The target is a fibronectin type-III domain of human cardiac myosin-binding protein C.

Target sequence: EPTHLAVEDVSDTTVSLKWRPPERVGAGGLDGYSVEYCPEGCSEWVAALQGLTEHTSILVKDLPTGARLLFRVRAHNMAGPGAPVTTTEPVTVQEI

Starting nanobody, numbered sequentially along the chain: EVQLVESGGGLVQAGGSLRLSCVASGIPISNRVLAWYRQPPGNERDWVATISRTSTYYADSVKGRFTVSRDNAKNTLYLQMNSLEPEDTATYYCWDFNNRIWGQGTLVTVSS

Structure prediction before any mutation:
Amino acid sequence: EPTHLAVEDVSDTTVSLKWRPPERVGAGGLDGYSVEYCPEGCSEWVAALQGLTEHTSILVKDLPTGARLLFRVRAHNMAGPGAPVTTTEPVTVQEI
Amino acid sequence: EVQLVESGGGLVQAGGSLRLSCVASGIPISNRVLAWYRQPPGNERDWVATISRTSTYYADSVKGRFTVSRDNAKNTLYLQMNSLEPEDTATYYCWDFNNRIWGQGTLVTVSS
């Protein structure tokens, strides 16, 4: 799984995340990362990004102001998605 | 094209009830994470309620008074509002977490 998932910045409608690549990458290398989010307390995750990103950061736009959200990131390789890393605390979509 | 359209707002006396509807087009609402938000006059938009495939969630200020539900056959999200208070006056919006889109809103005015 990816490591060091952190919220880099938050605005009234955006959340910026960054992470690091997994320590181990299986045969065939890394295809990219998927990013998902869900409201605090909800166990049903929805895509923050269509498809995969090669980058280890993302700006998630158009979020509802005041929402409390969890985010998770998975690395993908030819064998499929790996285990996610999840933000440990809900992120509030509100500029400080 | 994906659209959410709210309706059912209006003027209601304190203590009264109102049911809001949010009709989706271009997407099925089944298995989606959907929510109601409201924006009181001159204030920021606040979360009201969320419905997932398995569960419902409510802001503390509305627990026990409001109920969120969906009707997959009609592709409609509902918000049943009971025991309305003047502080519930706001424009109510539906929100789709999957597509990150808002409806246009429906105004609810609660008079004392």

All structures and binding effects described here are predicted by computation rather than measured.

The first variant carries Y57I in the binder's CDR2, where Tyr57 rests against Gly41 and Cys42 of a target loop. With this substitution, the complex is predicted to be more stable than the starting one. Ile57 touches only Gly41, so the contacts do not explain the gain, although a compact side chain may fit this loop more easily. The variant becomes the reference, the best design so far, on which later substitutions are made.

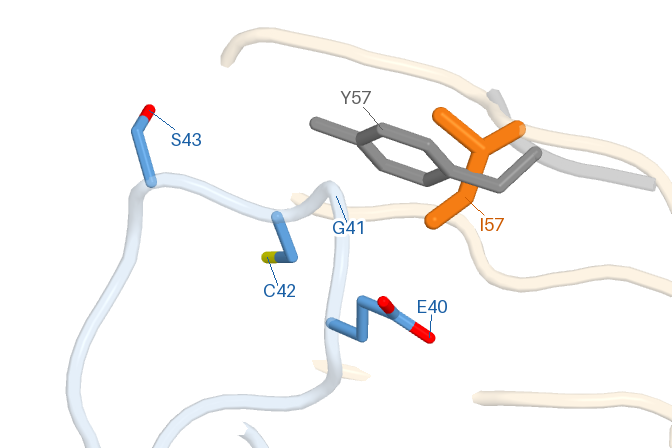
Y57I beside target Glu40, Gly41, Cys42 and Ser43, with the old side chain gray, the new one orange and target residues blue. Dashes in these pictures mark polar contacts in a single prediction; some don't hold up in repeat predictions, and the text doesn't count them.

N31A shortens a CDR1 residue that only grazes target Glu44. All told, the variant is predicted to bind no differently from the reference. Ala31 grazes Glu44 too, so the amide appears to contribute little. Asn31 stays.

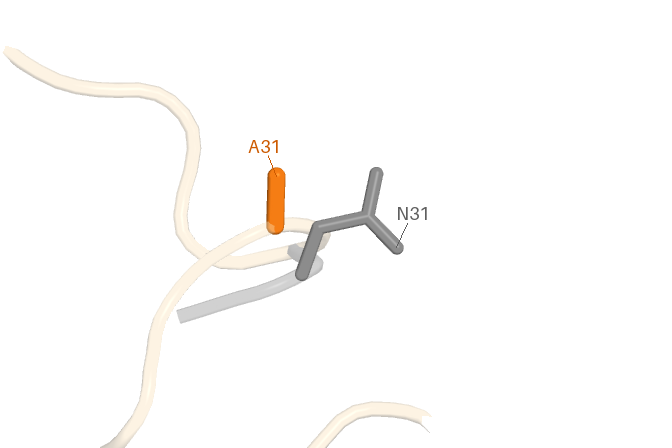
N31A, with no target residue near enough to be drawn.

R53H alters a CDR2 residue whose backbone hydrogen-bonds to target Glu44. Predicted affinity stands level with that of the reference. His53 makes the same bond, as expected of a main-chain interaction, and the substitution is not carried forward.

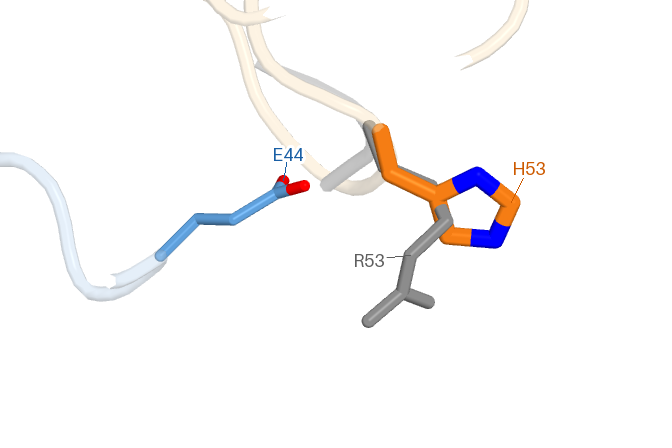
R53H beside target Glu44.

S52R/R100Y changes two loops of the binder. Ser52 in CDR2 lies against target Glu44, while Arg100 in CDR3 packs against target Tyr37 and Asp62 and hydrogen-bonds to the backbone of Ala48 and Lys61. In the model, the pair hurts binding severely. No reliable pose emerges, so new contacts cannot be described. Either substitution could be responsible, and both are dropped.

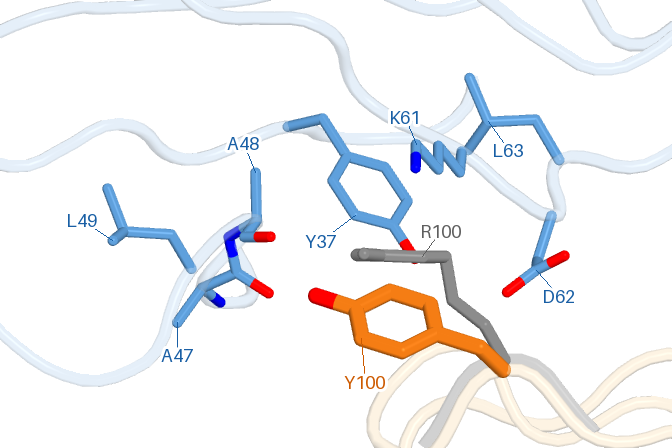
R100Y laid onto the reference pose, near target Tyr37, Ala48, Lys61 and Asp62.

S52R/R100M again puts arginine in place of the serine beside target Glu44, and replaces the hydrogen-bonding Arg100 with methionine. This variant is expected to show far weaker binding than the reference and is discarded. Its placement on the target is uncertain. Methionine is long and flexible like arginine but has no side-chain hydrogen-bond donors, a plausible cause, though S52R may also contribute.

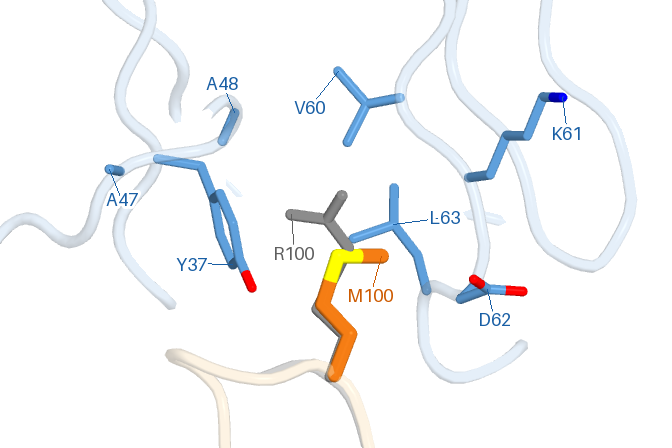
R100M laid onto the reference pose, near target Tyr37, Ala48, Lys61 and Asp62.

R100W changes only the arginine that reaches the target backbone at Ala48 and Lys61. If the binder acquires it, the modelled complex is far less stable. No dependable pose is found, and this time the loss belongs to position 100 alone. Arginine's guanidinium group can donate several hydrogen bonds from the end of a flexible chain, which a rigid indole probably cannot imitate. Arg100 stays.

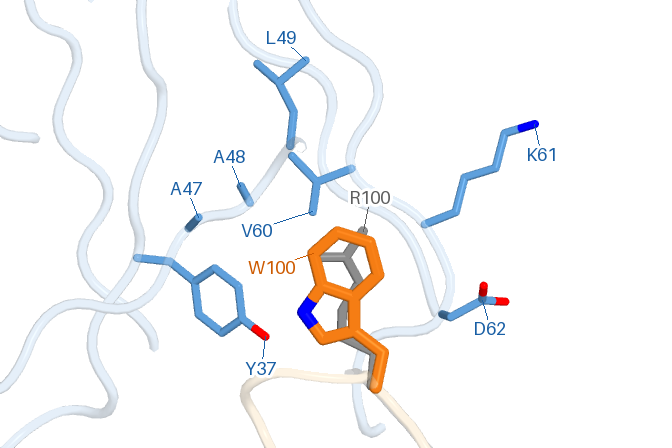
R100W laid onto the reference pose, near target Tyr37, Ala48, Lys61 and Asp62.

R53Q/F97Y pairs a change at the backbone contact with target Glu44 with one in CDR3, where Phe97 packs against the target strand residues Tyr37 and Pro39 and bonds to that tyrosine through its backbone. Overall, the variant is computed to bind about as well as the reference. Gln53 keeps the backbone bond and adds packing against Glu44. Tyr97 repeats the contacts of phenylalanine, its hydroxyl apparently finding no partner. Neither is retained.

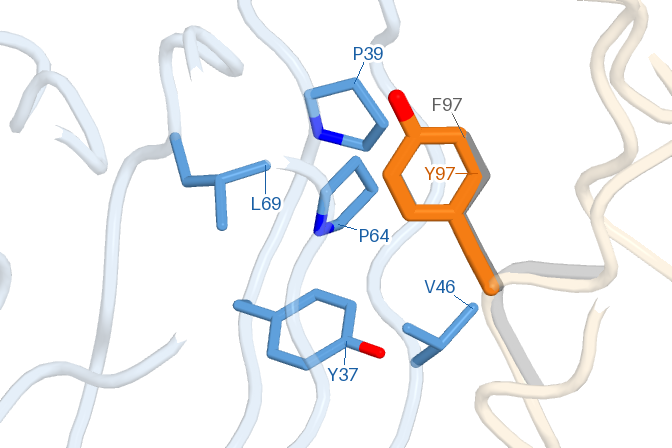
F97Y among target Tyr37, Pro39, Val46, Pro64 and Leu69.

V33E/W95H replaces two hydrophobic binder residues: Val33 in CDR1, which touches target Pro39, Cys42 and Val46, and Trp95 in CDR3, which lies on target Pro64. Predicted affinity falls below that of the reference. The binder adopts a different pose, in which Glu33 meets Pro39, Ala67 and Arg68, hydrogen-bonds to the Arg68 backbone and approaches the like charge of Glu40. His95 makes no lasting contact. Polar groups probably suit these nonpolar patches poorly, but the two effects cannot be separated. The reference stands.

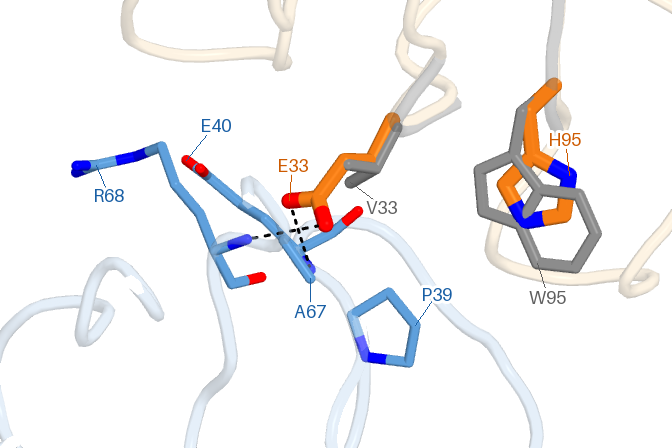
V33E/W95H, with the old binder laid onto the new pose, near target Pro39, Glu40, Ala67 and Arg68.

R53E/F97W reverses the charge of the residue bonded to target Glu44 and enlarges the ring lying on target Tyr37 and Pro39. By prediction, the pair helps binding. Both backbone bonds persist, although Glu53 brings a like charge close to Glu44. Trp97 now also reaches target Pro64, Ala67 and Leu69. Elsewhere, binder Thr54 gains a backbone bond to Glu44, and Arg100 gains a hydrogen bond to target Tyr37 and packing against Leu63. Broader hydrophobic coverage is a possible explanation, but neither substitution is tested alone here. This variant becomes the reference.

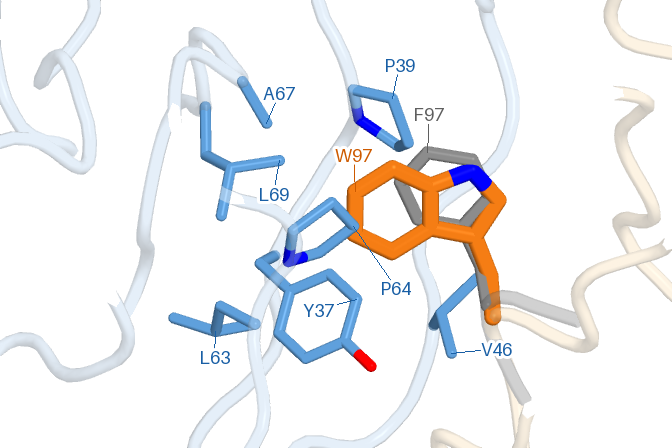
F97W among target Tyr37, Pro39, Pro64, Ala67 and Leu69.

W95R/R100T replaces the binder's ring on target Pro64 and the arginine that bonds to target Tyr37, Ala48 and Lys61. Binding is expected to be far weaker than that of the reference, and the pair is rejected. The model cannot place this binder with confidence. Threonine is probably too short to make the arginine's bonds, and a charge at position 95 may add to the damage.

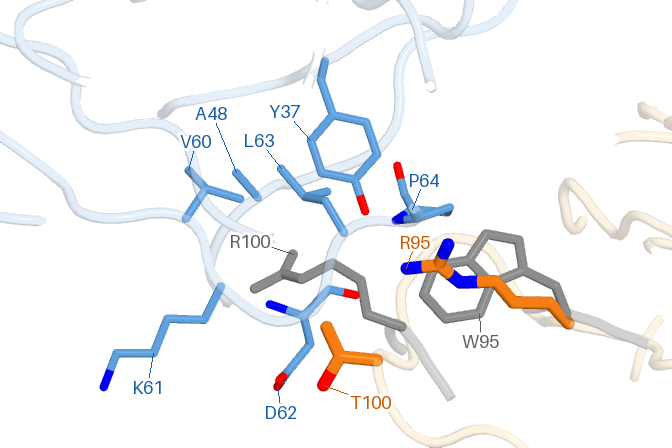
W95R/R100T laid onto the reference pose, near target Tyr37, Ala48, Lys61 and Pro64.

R32D/W95F reverses the charge of a CDR1 residue with no stable target contact and shrinks the ring on target Pro64. With both substitutions, the complex is predicted to be more stable. Phe95 still lies on Pro64, and Asp32 makes no stable contact either, so the contacts leave the improvement unexplained. Both pass into the new reference.

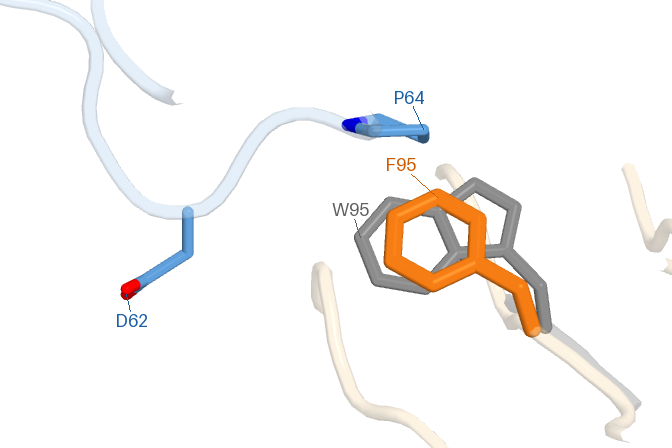
W95F beside target Asp62 and Pro64.

F95L/R100S exchanges the ring on target Pro64 for an aliphatic side chain and shortens the arginine bonded to target Tyr37, Ala48 and Lys61. Taken together, the changes are predicted to make binding much weaker. No credible pose results. Loss of Arg100 is probably sufficient, so the variant says little about leucine at position 95. Both are dropped.

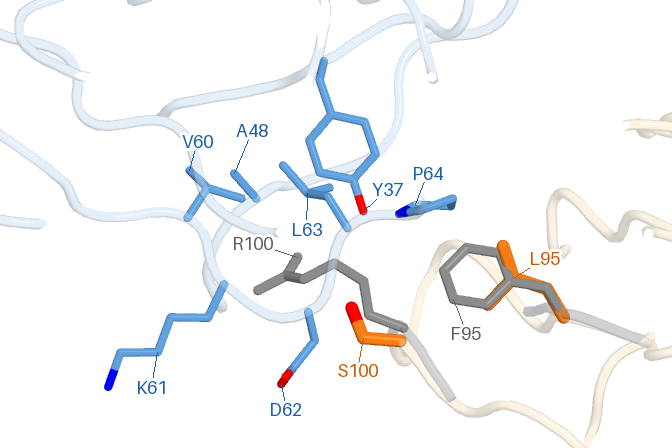
F95L/R100S laid onto the reference pose, near target Tyr37, Ala48, Lys61 and Pro64.

F95W restores the original tryptophan where binder Phe95 touches target Pro64. Computed affinity is level with that of the reference. Trp95 makes the same contact, so either ring seems adequate against the proline. This hints that the gain from R32D/W95F owes something to Asp32, by a route the contacts do not reveal. Phe95 stays.

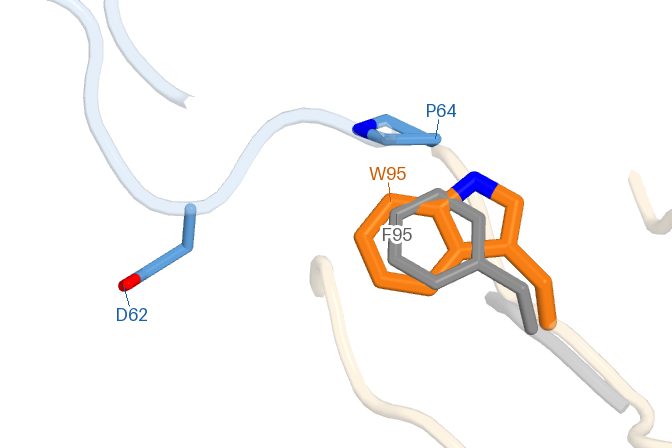
F95W beside target Asp62 and Pro64.

I29L/F95W combines the same ring exchange at target Pro64 with a change at CDR1 Ile29, which has no persistent target contact. In the model, the pair neither helps nor hurts binding. Trp95 again covers Pro64, while Leu29 remains outside the interface, which probably explains its lack of effect. The reference is unchanged.

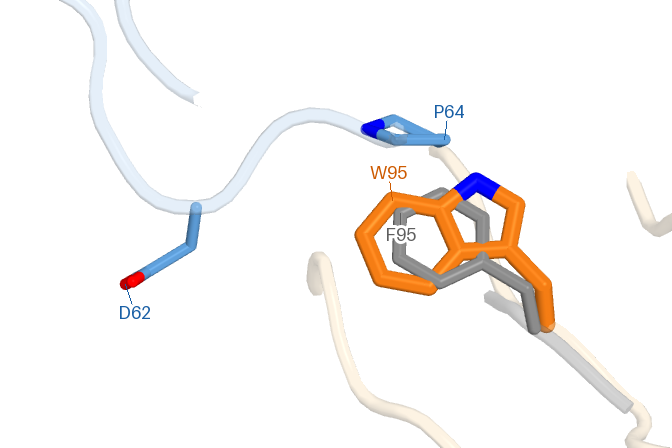
F95W, from the I29L/F95W variant, beside target Asp62 and Pro64.

W97F returns phenylalanine to the site where binder Trp97 spans target Tyr37, Pro39, Pro64, Ala67 and Leu69. The variant is expected to bind on par with the reference. Phe97 keeps the backbone bond and the first three contacts but loses Ala67 and Leu69, while binder Val33 picks up Pro39. The extra reach of tryptophan thus seems dispensable here, which cautions against crediting it alone for the R53E/F97W gain. Trp97 remains.

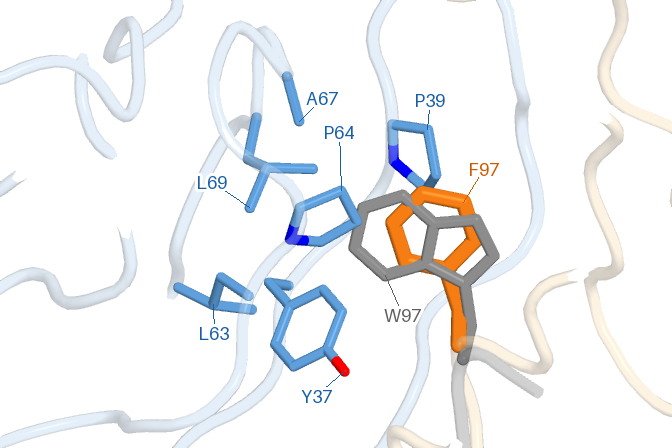
W97F among target Tyr37, Pro39, Pro64, Ala67 and Leu69.

T56P alters a CDR2 residue that makes no regular contact with the target. If the binder takes on this proline, the modelled complex is about as stable as before. Pro56 also stays clear of the target, and the loop apparently tolerates its restricted backbone. It is not adopted.

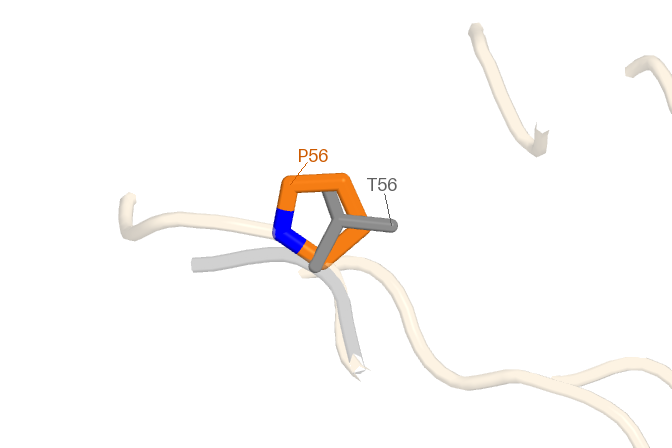
T56P, with no target residue near enough to be drawn.

P28I replaces a CDR1 proline that has no sustained contact with the target. On balance, the variant is predicted to bind no differently. Ile28 gains no contact, so its hydrophobic surface presumably goes unused. Pro28 stays.

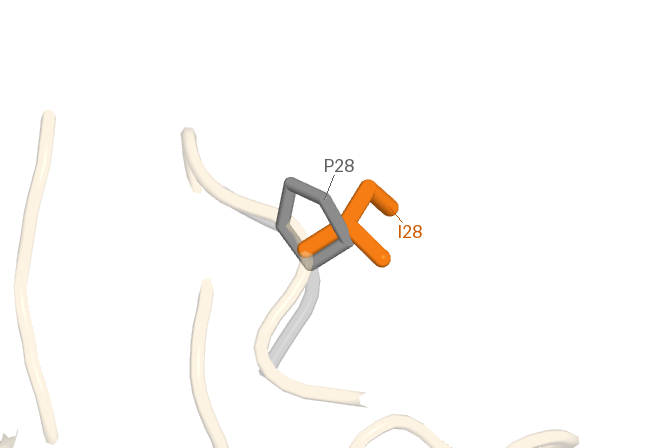
P28I, with no target residue near enough to be drawn.

The best design overall carries R32D/R53E/Y57I/W95F/F97W. It is predicted to bind far better than the starting nanobody, with moderate confidence in the modelled interface.

Final sequence: EVQLVESGGGLVQAGGSLRLSCVASGIPISNDVLAWYRQPPGNERDWVATISETSTIYADSVKGRFTVSRDNAKNTLYLQMNSLEPEDTATYYCFDWNNRIWGQGTLVTVSS

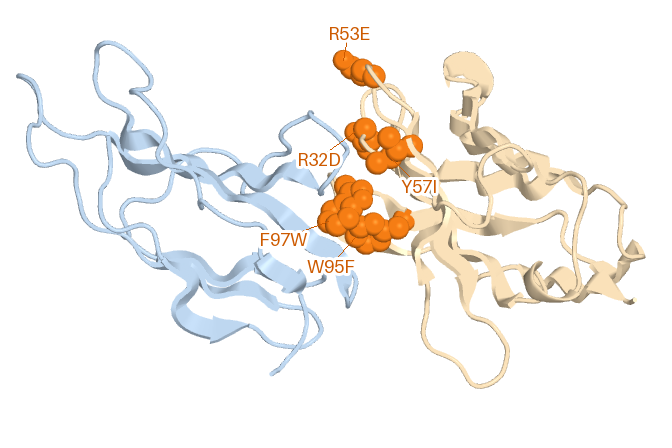
The final complex, with the target pale blue, the binder pale orange and the side chains that differ from the start as orange spheres.

For this target, the predictions most clearly favor arginine at binder position 100, where it bonds to target Tyr37 and the backbone of Ala48 and Lys61 and packs against Asp62 and Leu63. They also favor keeping aromatic rings nearby: tryptophan, phenylalanine or probably tyrosine at position 97 over target Tyr37 and Pro39, and phenylalanine or tryptophan at 95 on target Pro64, which the binder's framework residues Tyr37 and Trp102 also touch.

Along the target loop from Gly41 to Val46, isoleucine is preferred to tyrosine at binder position 57, and Val33 and Asn98 provide further packing. Binder Ser52, Glu53 and Thr54 meet target Glu44, with position 53 bonding through its backbone and tolerating varied side chains. Asp32 may help indirectly, whereas the changes tried at 28, 29, 31 and 56 make little predicted difference. The models argue against replacing Arg100 and against making positions 33 and 95 polar together, while arginine at 52 or 95, tried only alongside the loss of Arg100, cannot be judged on its own.